# Substitutions in a minibinder against a Flavobacterium chalcone isomerase-like protein

A loop tryptophan, surrounded by side chains from two binder helices, is the most distinctive residue of this site on the chalcone isomerase-like protein from Flavobacterium. The binder is a 68-residue minibinder. All structures and binding effects described here are computed, not measured.

Target sequence, possibly one domain of the protein: MMMRILPIVMLLCFFQNFAQQVVSGVFVDNKISFEDKELVLNGAGIREKMWIELYVGSLYVPYRIQTEKELYEMNDSFLMRIDIVSPRITSDVLIEAIEAGFENSTKGKANEIRDKIDYLKGFFKEEIVVGNTFILYYNSSAKVTTIYKNGLNLGSIDGEDFKKDFFGIWFCDKPASKKLKEKMLGN

Starting binder: DKELNEVFEENEEEFKALMKEFAKKHGVDIGKNPYLLLFKVDFNEELAEELEAKMKELMEKKLEERRQ

Binder helices 1 and 3 flank that tryptophan, target Trp51, and helix 1 also forms salt bridges with target Arg88. Helix 2 lies against target Lys49 and the helical surface from Asp92 to Glu103. Each variant is built on and compared with the baseline, the best design so far.

(1) E12Y/M55A underperforms the starting design in silico. Binder Glu12 forms a salt bridge with target Arg88, whereas tyrosine only rests against it. Binder Ala55 still touches target Met50 and Trp51, but offers less nonpolar surface than methionine. Either change could account for the decline.

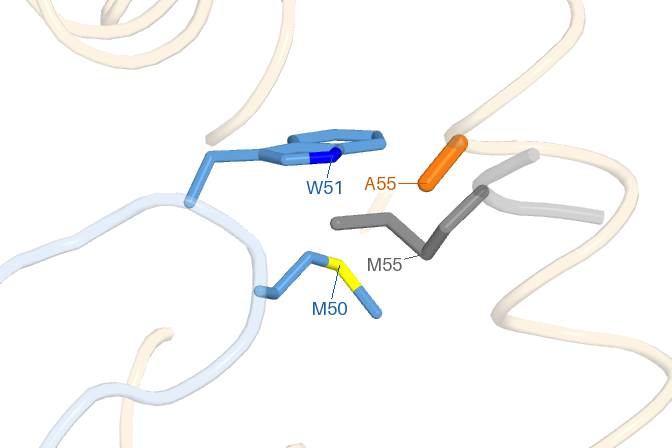
M55A beside target Met50 and Trp51, with the old side chain in gray, the new one in orange and target residues in blue. In every panel, a dashed line is a polar contact in that particular model; a bond that most other predictions lack is treated as absent in the text.

(2) L4P/N5R is predicted to be neutral and is not kept. Proline preserves the contact of binder Leu4 with target Trp51. At position 5, a hydrogen bond to the target Trp51 backbone gives way to a salt bridge with target Glu53, possibly an even exchange.

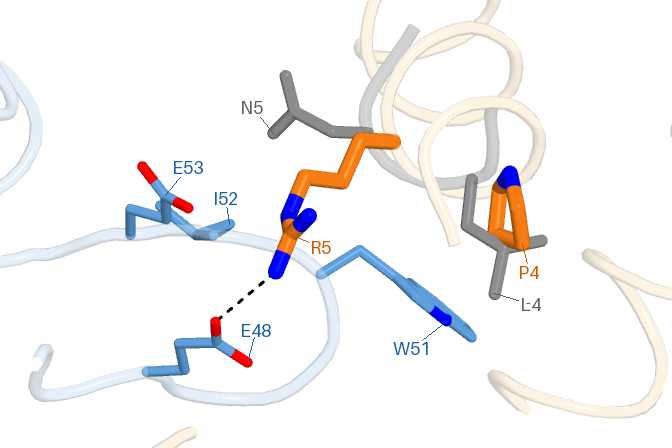
L4P and N5R with target Glu48, Trp51, Ile52 and Glu53.

(3) For E12Y/M55Y, the predicted effect is deleterious. Position 12 again loses its salt bridge to target Arg88. Binder Tyr55 touches target Met50 but no longer Trp51, and binder Phe15 also loses that tryptophan. The tyrosine hydroxyl may suit this nonpolar patch poorly, although its effect cannot be separated from the lost charge.

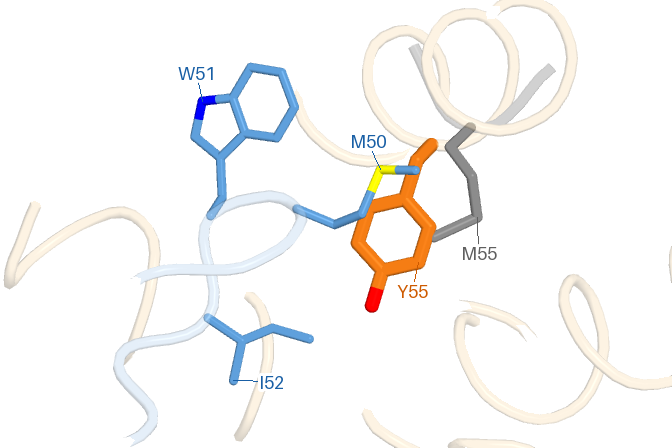
M55Y near target Met50, Trp51 and Ile52.

(4) F8I/L36F underperforms by a wide margin in silico. Binder Ile8 keeps the contacts with target Trp51 and Ile52, while Phe36 retains target Asp92 and Val93 but loses Glu96. The salt bridge from binder Glu9 to target Arg88 also disappears. Both substitutions remain hydrophobic, which suggests that shape matters at one or both positions.

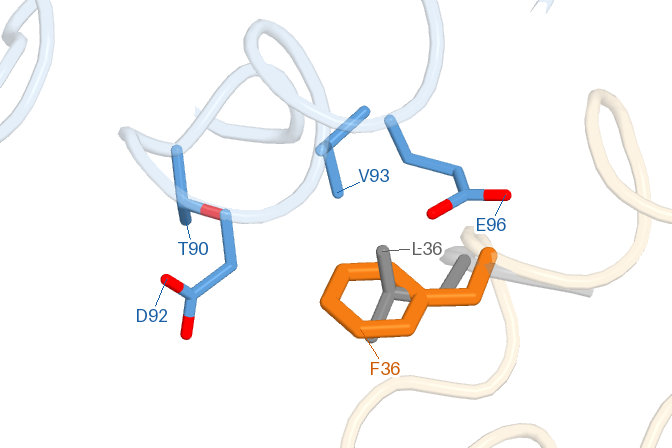
L36F with target Thr90, Asp92, Val93 and Glu96.

(5) L38V/V41I performs about as well as the baseline in silico and is set aside. Binder Val38 still lies against target Lys49 and Met50, but lacks the backbone hydrogen bond that Leu38 makes to Lys49. Position 41 has no lasting target contact in either form. The hydrogen bond appears dispensable in this setting.

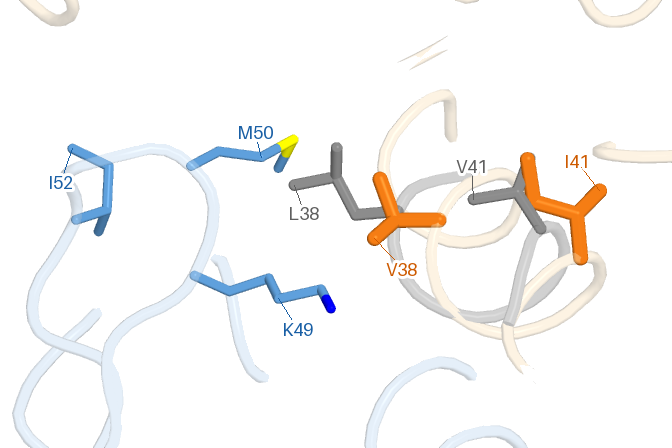
L38V and V41I with target Lys49, Met50 and Ile52.

(6) The prediction for F43G/M55F is neutral, so the starting design remains the baseline. Glycine removes the packing of binder Phe43 against target Glu99, Ala100 and Glu103, while Phe55 maintains contact with target Met50 and Trp51. Either the ring at position 43 contributes little, or a gain at position 55 offsets its loss.

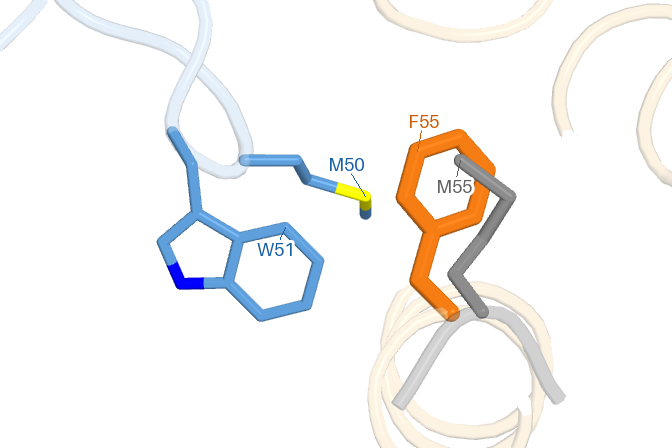
M55F beside target Met50 and Trp51.

(7) L4R/L51F outperforms the starting design in silico and becomes the baseline. Binder Arg4 lies against target Trp51, as leucine does, and could add a cation–π interaction with the indole ring. Binder Phe51 makes no persistent target contact, so any effect may arise within the binder. No new contact explains the gain.

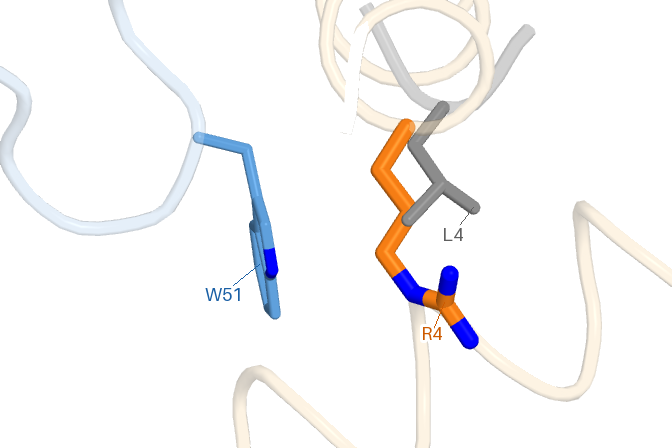
L4R next to target Trp51.

(8) L36H/F39G is predicted to be strongly deleterious. Binder Phe39 reaches target Lys49, Leu54, Val93, Glu96 and Ala97, spanning strand and helix, whereas glycine only grazes Ala100. Binder His36 gains hydrogen bonds to target Asp92 and Glu96 but gives up Val93. The new polar contacts probably cannot compensate for so much lost nonpolar packing.

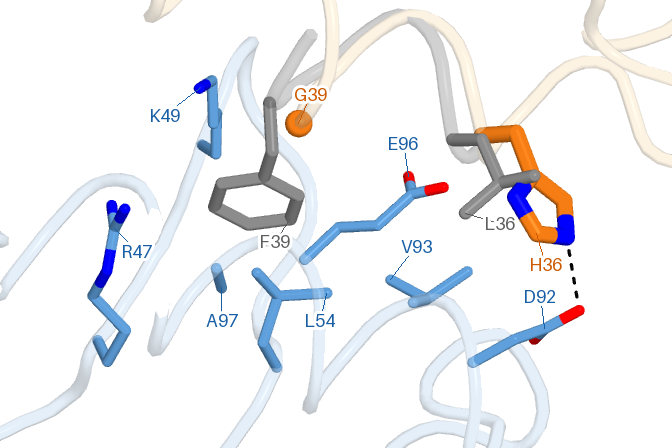
L36H and F39G among target Arg47, Lys49, Leu54, Asp92, Val93, Glu96 and Ala97.

(9) K32D/M55F is predicted to be beneficial, and both substitutions join L4R/L51F in the baseline. Binder loop position 32 has no sustained target contact before or after. Binder Phe55 sets a rigid ring against target Met50 and Trp51, while binder Asn5, Phe8 and Leu38 gain packing against target Glu53, Arg88 and Ile52, respectively. Its location makes Phe55 the likelier contributor, but Asp32 may also matter.

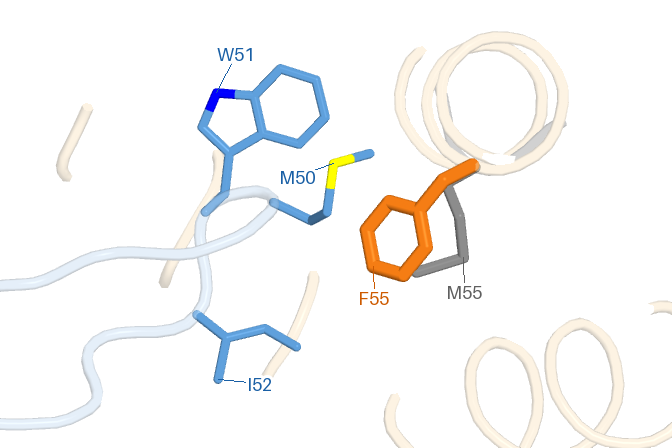
M55F with target Met50, Trp51 and Ile52.

(10) In silico, E12Y/E52Y greatly underperforms the new baseline. Binder Tyr52 touches target Met50, as glutamate does, while Tyr12 forfeits the salt bridge to target Arg88. Binder Phe39 also loses target Leu54. All three variants containing E12Y decline, which points to the charge pair as valuable, although none tests it alone.

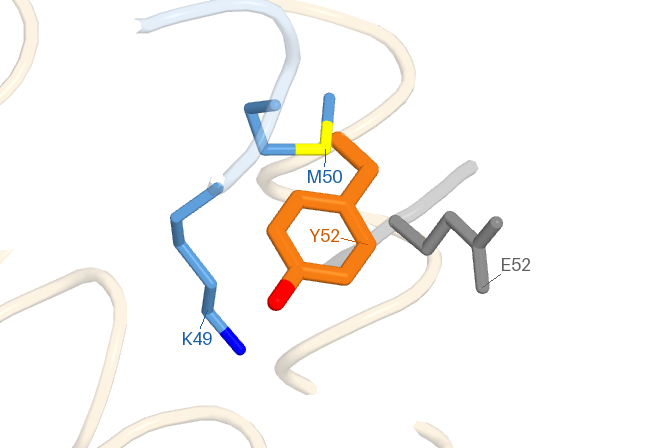
E52Y near target Lys49 and Met50.

(11) L36V/F55M has a deleterious predicted effect. The shorter binder Val36 still meets target Asp92, Val93 and Glu96, and Met55 still meets target Met50 and Trp51. However, the packing gained by binder Asn5, Phe8 and Leu38 in variant 9 disappears. This reversal suggests that Phe55 helps seat the wider interface, though valine may share responsibility for the decline.

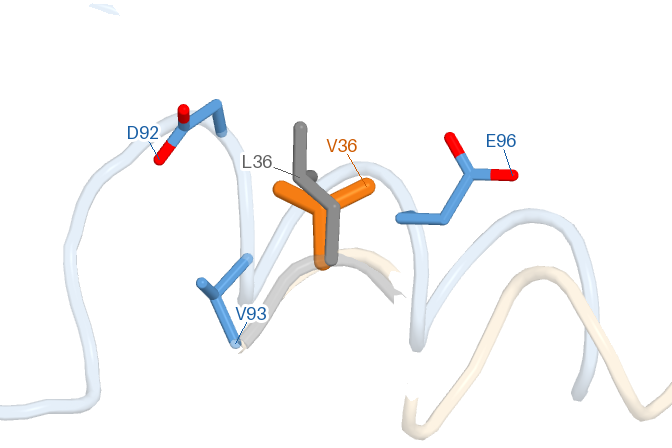
L36V against target Asp92, Val93 and Glu96.

(12) Y35D/D42N underperforms sharply in silico. Binder Tyr35 lies against target Ile52 and Arg88, whereas aspartate touches only the arginine and forms no salt bridge despite its charge. Binder Asn42 reduces the salt bridge with target Lys49 to a hydrogen bond. The lost ring and the lost charge pair are both plausible costs.

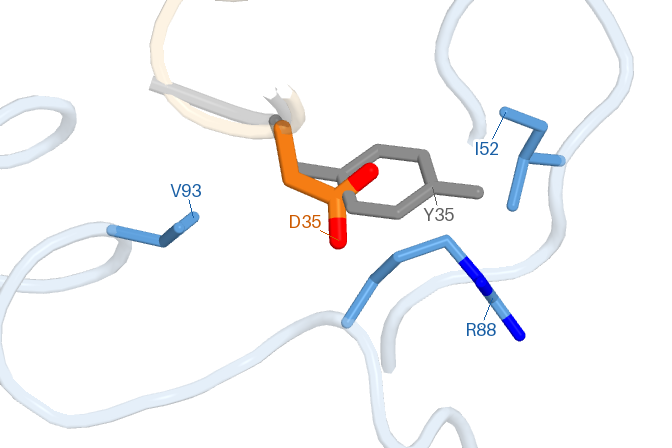
Y35D with target Ile52, Arg88 and Val93.

(13) A strongly deleterious effect is predicted for F39L/F43E. Binder Leu39 retains target Val93, Glu96 and Ala97 but no longer reaches the strand residues Lys49 and Leu54. Binder Glu43 gives up the phenylalanine's packing and brings a negative charge close to target Glu96. Since removing Phe43 is tolerated alongside M55F in variant 6, repulsion or the shorter reach at position 39 may matter more here.

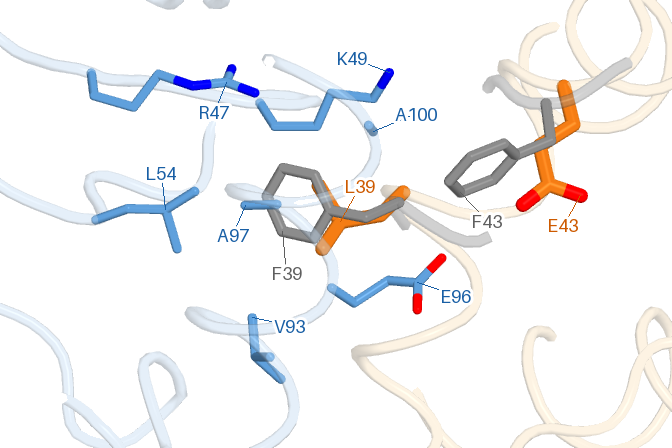
F39L and F43E among target Arg47, Lys49, Leu54, Val93, Glu96, Ala97 and Ala100.

(14) A17E/Y35W roughly matches the baseline in silico and is not carried forward. Binder position 17 makes no lasting target contact with either side chain. Binder Trp35 keeps target Arg88 but loses Ile52, suggesting that an aromatic ring against the arginine may be sufficient.

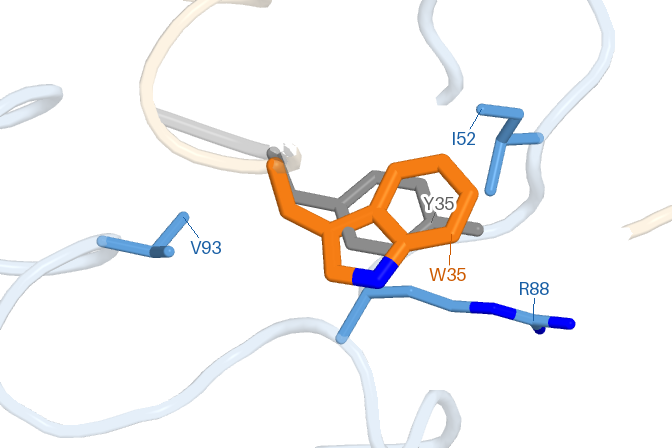
Y35W beside target Ile52, Arg88 and Val93.

(15) Y35A/F51W is predicted to be deleterious. Binder position 51 only brushes target Met50 with either ring. Binder Ala35 keeps target Arg88 and loses Ile52, just as the tolerated tryptophan does, so its smaller surface may be the difference. Binder Phe43 also loses target Glu103, and a cost from F51W cannot be excluded.

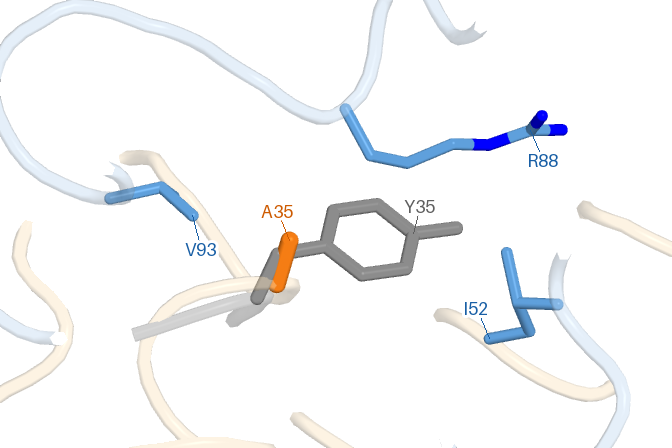
Y35A near target Ile52, Arg88 and Val93.

The best design overall is variant 9, which carries L4R/K32D/L51F/M55F. It far outperforms the starting design in silico, and its interface is modelled with confidence.

Final binder: DKERNEVFEENEEEFKALMKEFAKKHGVDIGDNPYLLLFKVDFNEELAEEFEAKFKELMEKKLEERRQ

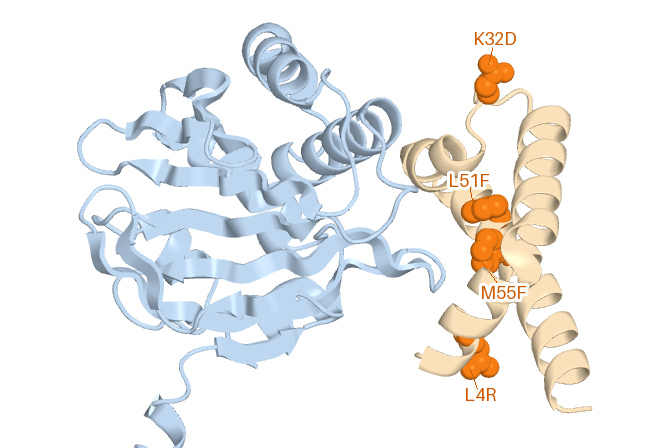
The final complex, with the target in pale blue, the binder in pale orange and the L4R/K32D/L51F/M55F side chains as orange spheres.

The predictions favor a binder that encloses target Met50 and Trp51, with phenylalanine at binder position 55 and long side chains such as Arg4, Lys56 and Met59 around the tryptophan. On binder helix 2, they favor Phe39 bridging the target's strand and helix, leucine at position 36 and an aromatic ring at position 35. Acidic residues suit the site's positive charges, with binder Glu9 and Glu12 facing target Arg88 and binder Asp42 facing target Lys49.

The predictions disfavor smaller side chains at binder positions 35 and 39, loss of the charges at 12 and 42, the joint reshaping of 8 and 36, and an acid at 43 near target Glu96. Because every variant changes two residues, each of these preferences remains an inference.